# Reading a nanobody interface on cob(I)yrinic acid a,c-diamide adenosyltransferase

## The surface and the starting design

The surface covered here is part greasy, part charged. The target is cob(I)yrinic acid a,c-diamide adenosyltransferase from Eubacteriales, and the binder is a nanobody.

Target sequence: MNKGMIHIYCGNGKGKTTAAVGLCARFAGSGKNALFAYFLKGQNSSEIPSLQKLGVTIIKPVQPKKFIPYMNEWELAECKQAQRLCIREITDLLKTGEYGMLVLDEILDAVSLNIIEETDVLSIIKNYPDTEVVLTGRNPSPALADIADYISRIEPVRHPYEKGISARLGIEY

Starting binder sequence: QVQLQESGGGLVQAGGSLRLSCAVSGIFDKPQFMYWYRQAPGKQRELVAIIGITGGTEYADSAKGRFTISRDNTKNTVYLQMDNLKPEDTAVYYCNAHTVFDGYWGQGTQVTVSS

Here is the predicted structure of the unmutated complex.
Amino acid sequence: MNKGMIHIYCGNGKGKTTAAVGLCARFAGSGKNALFAYFLKGQNSSEIPSLQKLGVTIIKPVQPKKFIPYMNEWELAECKQAQRLCIREITDLLKTGEYGMLVLDEILDAVSLNIIEETDVLSIIKNYPDTEVVLTGRNPSPALADIADYISRIEPVRHPYEKGISARLGIEY
Amino acid sequence: QVQLQESGGGLVQAGGSLRLSCAVSGIFDKPQFMYWYRQAPGKQRELVAIIGITGGTEYADSAKGRFTISRDNTKNTVYLQMDNLKPEDTAVYYCNAHTVFDGYWGQGTQVTVSS
Repeated sequence: MNKGMIHIYCGNGKGKTTAAVGLCARFAGSGKNALFAYFLKGQNSSEIPSLQKLGVTIIKPVQPKKFIPYMNEWELAECKQAQRLCIREITDLLKTGEYGMLVLDEILDAVSLNIIEETDVLSIIKNYPDTEVVLTGRNPSPALADIADYISRIEPVRHPYEKGISARLGIEY
Repeated sequence: QVQLQESGGGLVQAGGSLRLSCAVSGIFDKPQFMYWYRQAPGKQRELVAIIGITGGTEYADSAKGRFTISRDNTKNTVYLQMDNLKPEDTAVYYCNAHTVFDGYWGQGTQVTVSS
């Protein structure tokens, strides 16, 4: 019986998603199936086509067009409904038994912003103990931190935005 | 070229039913999420229902218990069964389909519910 472990990539620095993508690619390269879900991502990421070529199953719900603090109540409700449906779709896919890895990109932020219920994330981990689970975002809740087997914190030491350089295709997105 | 074609709208009396359809053509990737939105005159477009690739659904509060979204993945078609229609359901109903990469909108179909 293979027990999956829980990974957290957190912090305020660049590289959380990149690390999760790299781990996912390694896992896919071992001949096992991975499911990669995006939360709260406002634009397409250039790694998605590469992950699909590796056979990774991608789930990407409707992305919010504006940041959560600027949403009116209707936009926020729509955002919550789309992100929460993504959780149920993930659960349905995990029930097939086909996936050995699940990546929940930006899920820590979705939980902290009350877009996704923490209990739903904890239930996935509890109900699929053979699945390797990777969580990314700024800060884990105490409950998520307590159950993690790996916690890697990425912090910025230097960043080009300090020199006025904006995000670049293939690098930040 | 990707096209979304809504159909099934029309005039119906309060308490009646309509079934909207939206067929997606010209798309290479299967849509993951499909949506119905509506927009009444002078109001903002609002979400009515969402359906995911595995058949999971979400509904706006105004639609719960009266509307049912469904999809046929082999035809890339989404449906909205609307029962017990009310005059406040009068709106243009829009289909929206999302692949992993892109989202696409239909032209809309008018639903008019007379009292």

On the target, I48, P49, I58 and I59 form a largely nonpolar area, continued by the loop K60, P61 and V62. Beside it runs a helical face carrying E78, Q81, R88, E89 and D92, with L85 among them.

The binder's CDR1 lies over the strand and loop, with F33 against I59, P61 and L85. CDR2 follows the helix: T54 bonds to E89 and D92, and E58 forms a salt bridge with R88. In CDR3, F101 rests on I48, P49 and Q52. Structures and binding effects alike are computed by a model, not measured. Each round is compared with the incumbent, the best design so far.

## Round 1: G52N, G55T, G56I

Flagging G52N, G55T and G56I together: probably far looser than the incumbent, by prediction. The incumbent stays.

All three binder glycines are in CDR2, near target E89. G52 and G55 make only slight contact, while G56 offers a backbone hydrogen bond to E89. With the edits in place, the model finds no dependable placement for the binder. Bulk added at three close-set positions may be the problem, but the round cannot say which edit matters.

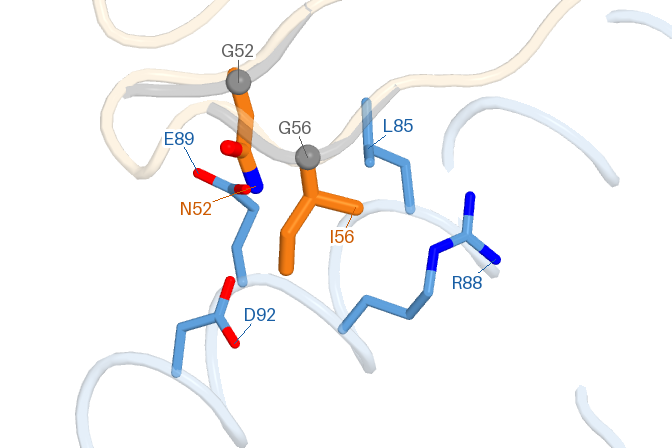
Close-up of G52N and G56I laid onto the earlier design's pose, with target residues L85, R88, E89 and D92. In every panel, a dashed line is a polar contact in that particular model; the discussion ignores those that don't recur across predictions.

## Round 2: F33I, G52E, Y59T, F101L

The predicted outcome of F33I, G52E, Y59T and F101L is a large loss of binding to the target. The incumbent stays.

F33 in CDR1 and F101 in CDR3 are two broad aromatic contacts, and both shrink here. Y59 in CDR2 meets Q81 through its backbone. G52E puts a negative charge near target E89, where repulsion is a plausible cost. The predicted pose is lost, so the four effects cannot be separated.

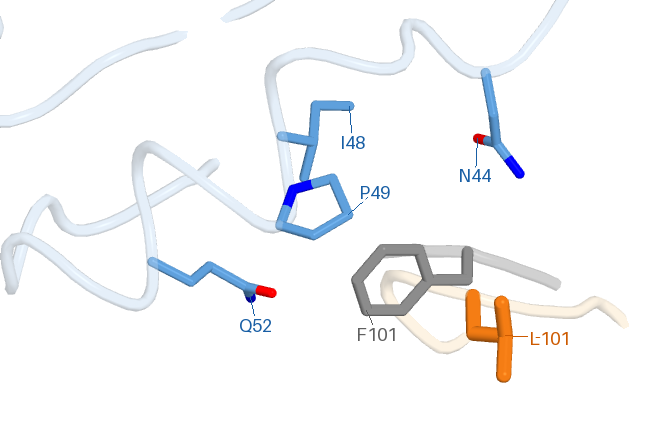
Close-up of F101L laid onto the earlier design's pose, with target residues N44, I48, P49 and Q52.

## Round 3: G52S, I53K, F101Y

The variant G52S, I53K, F101Y is annotated, as a prediction, as affinity-lowering, by a plain margin. The incumbent stays.

In CDR3, Y101 keeps every contact F101 had and adds a hydrogen bond to Q52. In CDR2, S52 now rests on L85, but K53 loses the backbone hydrogen bond that I53 made to E89, and G56 loses its own. The likeliest reading is that weakened CDR2 anchoring outweighs the gain at Q52.

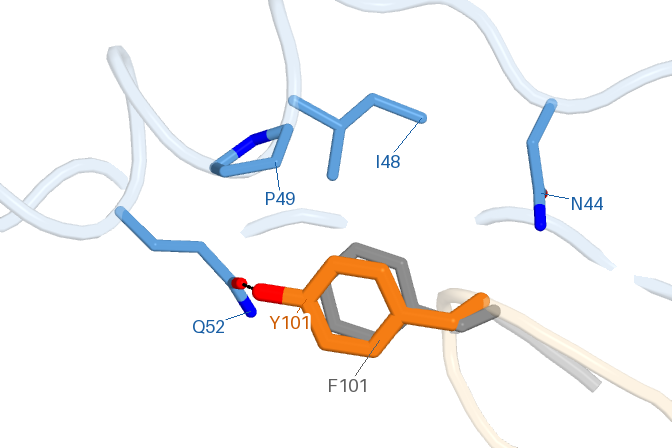
Close-up of F101Y, with target residues N44, I48, P49 and Q52.

## Round 4: I53R, E58Y, F101Y

With I53R, E58Y and F101Y applied, binding to the target is presumably reduced, again by a plain margin in the prediction. The incumbent stays.

R53 gains a salt bridge with E89 and a side-chain hydrogen bond to the backbone of I58. Against that, Y58 cannot replace the salt bridge between E58 and R88, and it keeps only Q81 of the old packing. The backbone bonds from positions 53 and 56 to E89 also go. Y101 again reaches Q52, but no longer packs against it. One new charge pair probably does not repay these losses.

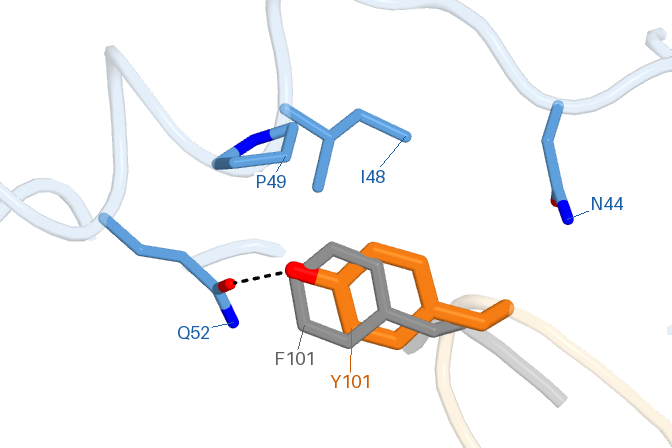
Close-up of F101Y, with target residues N44, I48, P49 and Q52.

## Round 5: T54V, Y59E, F101H

The T54V, Y59E, F101H variant should bind the target about as well as the incumbent, by prediction. It is not carried forward.

V54 loses the side-chain hydrogen bonds T54 made to E89 and D92, though its backbone bond to E89 remains. E59 keeps the backbone bond to Q81, as expected of a contact that does not use the side chain. H101 holds P49 and the backbone bond to N44 but gives up I48 and Q52. The contacts show losses without explaining why the total barely moves.

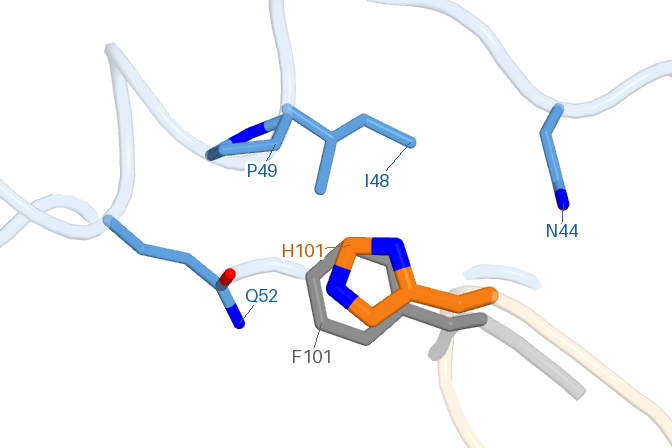
Close-up of F101H, with target residues N44, I48, P49 and Q52.

## Round 6: F33N, G55Y, V100Q

Flagging F33N, G55Y and V100Q: probably far looser than the incumbent, by prediction. The incumbent stays.

F33 covers I59, P61 and L85, and V100 in CDR3 sits on I48 and I58. Both edits there put polar side chains against nonpolar target residues, a poor match in general. G55Y adds a large ring in CDR2 near E89. The binder has no reliable modelled position afterward, and the blame stays shared.

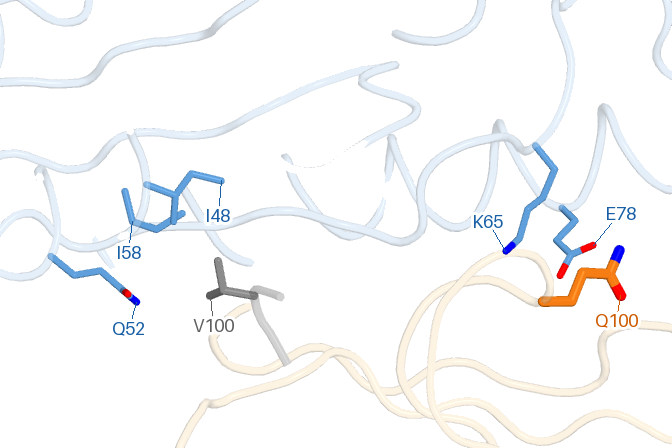
Close-up of V100Q laid onto the earlier design's pose, with target residues I48, Q52, I58, K65 and E78.

## Round 7: G56N

The predicted outcome of G56N is a large gain in binding to the target. It becomes the incumbent.

This edit stands alone, so the result belongs to it. G56 had only its backbone bond to E89. N56 keeps that bond, adds hydrogen bonds to E89 and D92, and packs against R88. A small polar side chain plausibly suits this charged stretch of helix. Y37, in the framework, loses its contacts with E78, evidently at an affordable price.

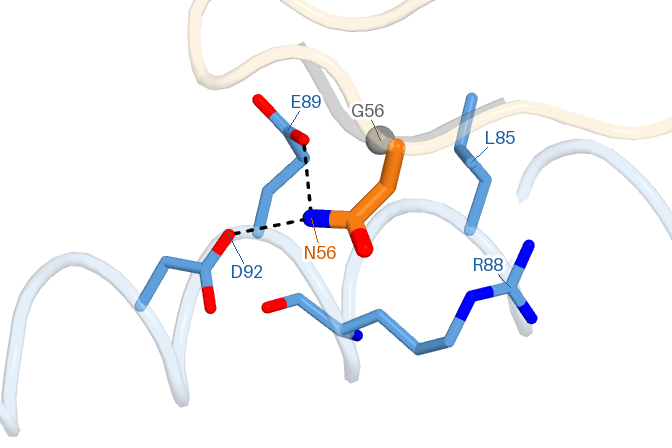
Close-up of G56N, with target residues L85, R88, E89 and D92.

## Round 8: Y35F, G52L, Y59M

The variant Y35F, G52L, Y59M is annotated, as a prediction, as strongly affinity-lowering. The G56N design remains the incumbent.

Y35 in CDR1 packs against V62, G52 lies close to L85 and E89, and Y59 uses its backbone to reach Q81. After the edits the model cannot settle on a pose. A bulky leucine in place of G52 is one plausible cause, but the other two edits are not cleared.

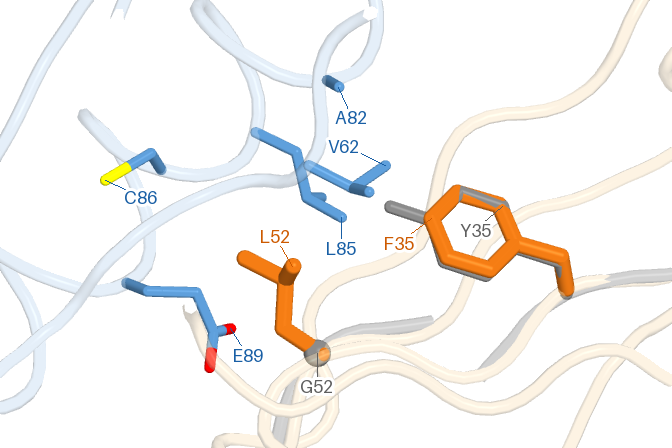
Close-up of Y35F and G52L laid onto the earlier design's pose, with target residues V62, A82, L85, C86 and E89.

## Round 9: Q32F, Y35T, T57S, Y59W

With Q32F, Y35T, T57S and Y59W applied, binding to the target is presumably much reduced, according to the prediction. The incumbent stays.

The side chain of Q32 in CDR1 hydrogen-bonds to the backbone of I58 and K60, which phenylalanine cannot do. Y35T trims the contact with V62. T57 and Y59 in CDR2 meet R88 and Q81 through their backbones. The modelled complex no longer holds together, and four simultaneous edits leave the cause open.

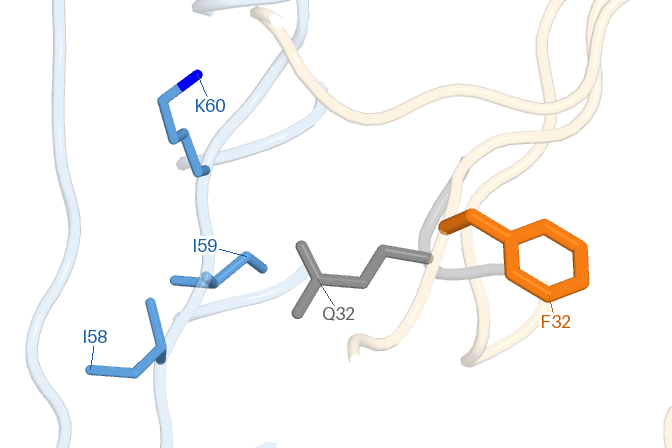
Close-up of Q32F laid onto the earlier design's pose, with target residues I58, I59 and K60.

## Round 10: H98Q

The H98Q variant should bind the target about as well as the incumbent, by prediction. It is not adopted.

H98 in CDR3 packs against V62, and Q98 does the same. Y37 recovers its contacts with E78, yet the prediction hardly shifts. Position 98 seems to need a side chain that covers V62, not histidine in particular.

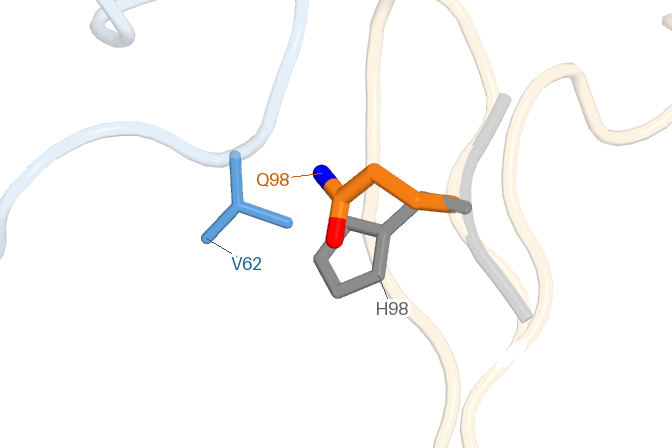
Close-up of H98Q, with target residue V62.

## Round 11: D29Q

Flagging D29Q: probably indistinguishable from the incumbent, by prediction. It is not adopted.

D29, in CDR1, has no lasting contact with the target. Q29 forms a hydrogen bond to Q52, a sensible pairing of two polar side chains. That bond alone appears to add little.

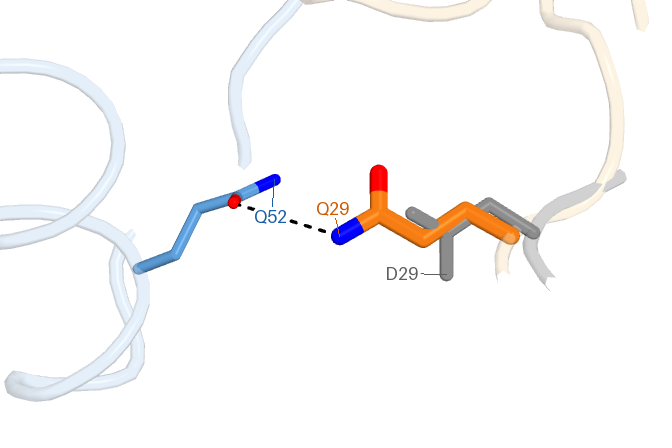
Close-up of D29Q, with target residue Q52.

## Round 12: Q32L, H98Q, V100A

The predicted outcome of Q32L, H98Q and V100A is a plain gain in binding to the target. All three edits enter the incumbent.

L32 gives up the side-chain hydrogen bonds of Q32 but still packs on I59, a nonpolar match. Q98 now touches P61 as well as V62. A100 leaves I48, stays on I58, and gains a backbone hydrogen bond to K60; F101 gains one too. The smaller alanine may let the loop sit closer. H98Q was neutral alone, but the gain cannot be divided among the three.

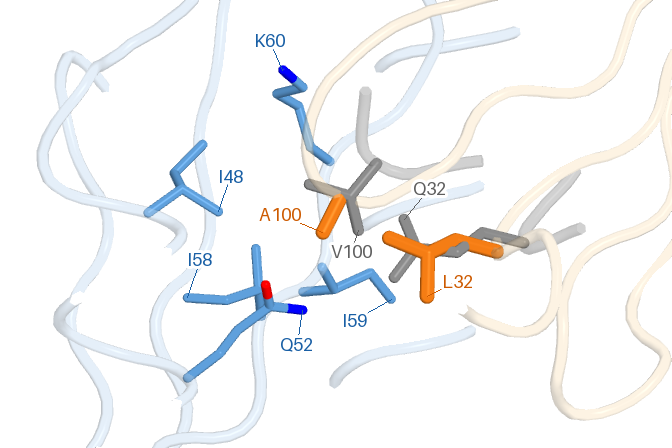
Close-up of V100A and Q32L, with target residues I48, Q52, I58, I59 and K60.

## Round 13: D29Q, P31I, M34W, F101L

The variant D29Q, P31I, M34W, F101L is annotated, as a prediction, as affinity-enhancing, by a plain margin. It becomes the incumbent.

Q29 again bonds to Q52. L101 packs on I48 and P49, nonpolar against nonpolar, while the contacts of F101 with N44 and K60 disappear. I31 and W34, both in CDR1, have no steady target contact, and neither did P31 or M34. The contacts therefore do not fully explain the gain, which belongs to the set.

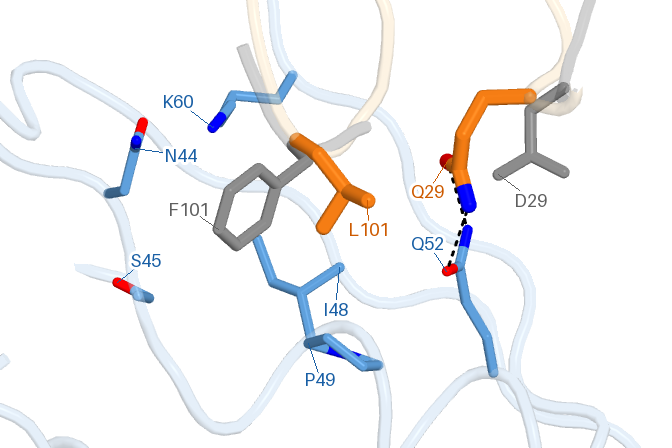
Close-up of F101L and D29Q, with target residues N44, S45, I48, P49, Q52 and K60.

## Round 14: L32R, G52F, G55L

With L32R, G52F and G55L applied, binding to the target is presumably much reduced, by prediction. The incumbent stays.

L32 packs on I59, where a charged arginine is a poor nonpolar partner. G52F and G55L place large side chains at two CDR2 glycines close to E89. The model loses the pose, and any of the three could contribute.

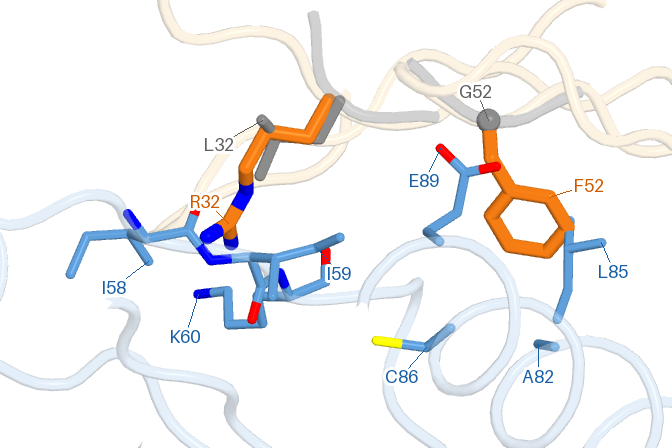
Close-up of L32R and G52F laid onto the earlier design's pose, with target residues I58, I59, K60, A82, L85, C86 and E89.

## Round 15: L32I, F33Y, G55S, D102S

The L32I, F33Y, G55S, D102S variant should bind the target much less tightly than the incumbent, by prediction. The incumbent stays.

These edits look mild. L32I remains nonpolar, and F33Y adds a hydroxyl to a ring surrounded by I59, P61 and L85. G55S is small, while D102S removes a charged side chain that hydrogen-bonds to N44. Still, no trustworthy pose emerges, and the contacts do not reveal which edit is responsible.

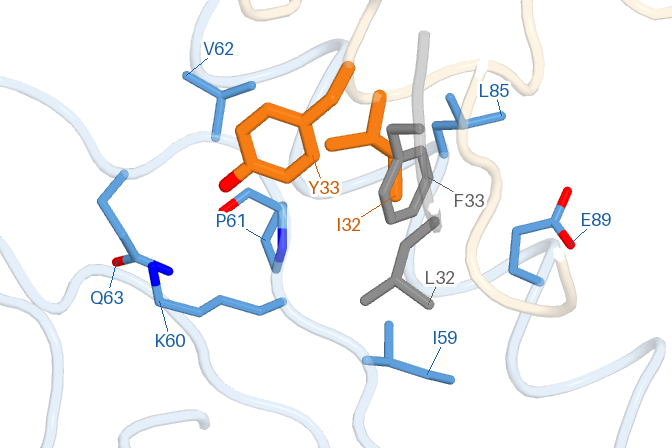
Close-up of F33Y and L32I, with target residues I59, K60, P61, V62, Q63, L85 and E89.

## The best design and what this target wants

The overall best is the round 13 design, predicted to bind far more tightly than the start.

Final binder sequence: QVQLQESGGGLVQAGGSLRLSCAVSGIFQKILFWYWYRQAPGKQRELVAIIGITGNTEYADSAKGRFTISRDNTKNTVYLQMDNLKPEDTAVYYCNAQTALDGYWGQGTQVTVSS

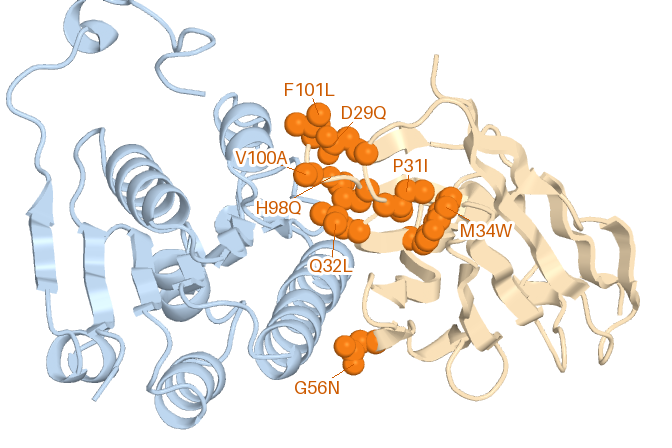
The whole final complex, with the target in pale blue, the binder in pale orange, and side chains that differ from the start as orange spheres.

The predictions favor a CDR2 that follows the helix closely. N56 is the clearest lesson, because it was tested alone: a small polar side chain there reaches E89 and D92. Keep E58 for R88 and I53 for its backbone bond to E89; lysine or arginine at 53 appeared only in weaker sets. Glycine is the safer choice at 52 and 55, since every replacement sat in a losing set, though never alone.

In CDR1, they favor F33 over the nonpolar pocket around I59, P61 and L85; isoleucine, asparagine and tyrosine there all came in failed sets. L32 suits I59, within a winning combination. Q29 is harmless alone and compatible with the best design.

In CDR3, Q98 covers V62 as well as histidine does, and A100 fits beside I58. Position 101 depends on its surroundings: leucine appears in both a failed set and a winning one, and tyrosine's extra bond to Q52 never accompanied a gain. The main things to avoid are crowding the CDR2 glycines, placing polar groups against the nonpolar area, and trading away the bonds to R88 and E89.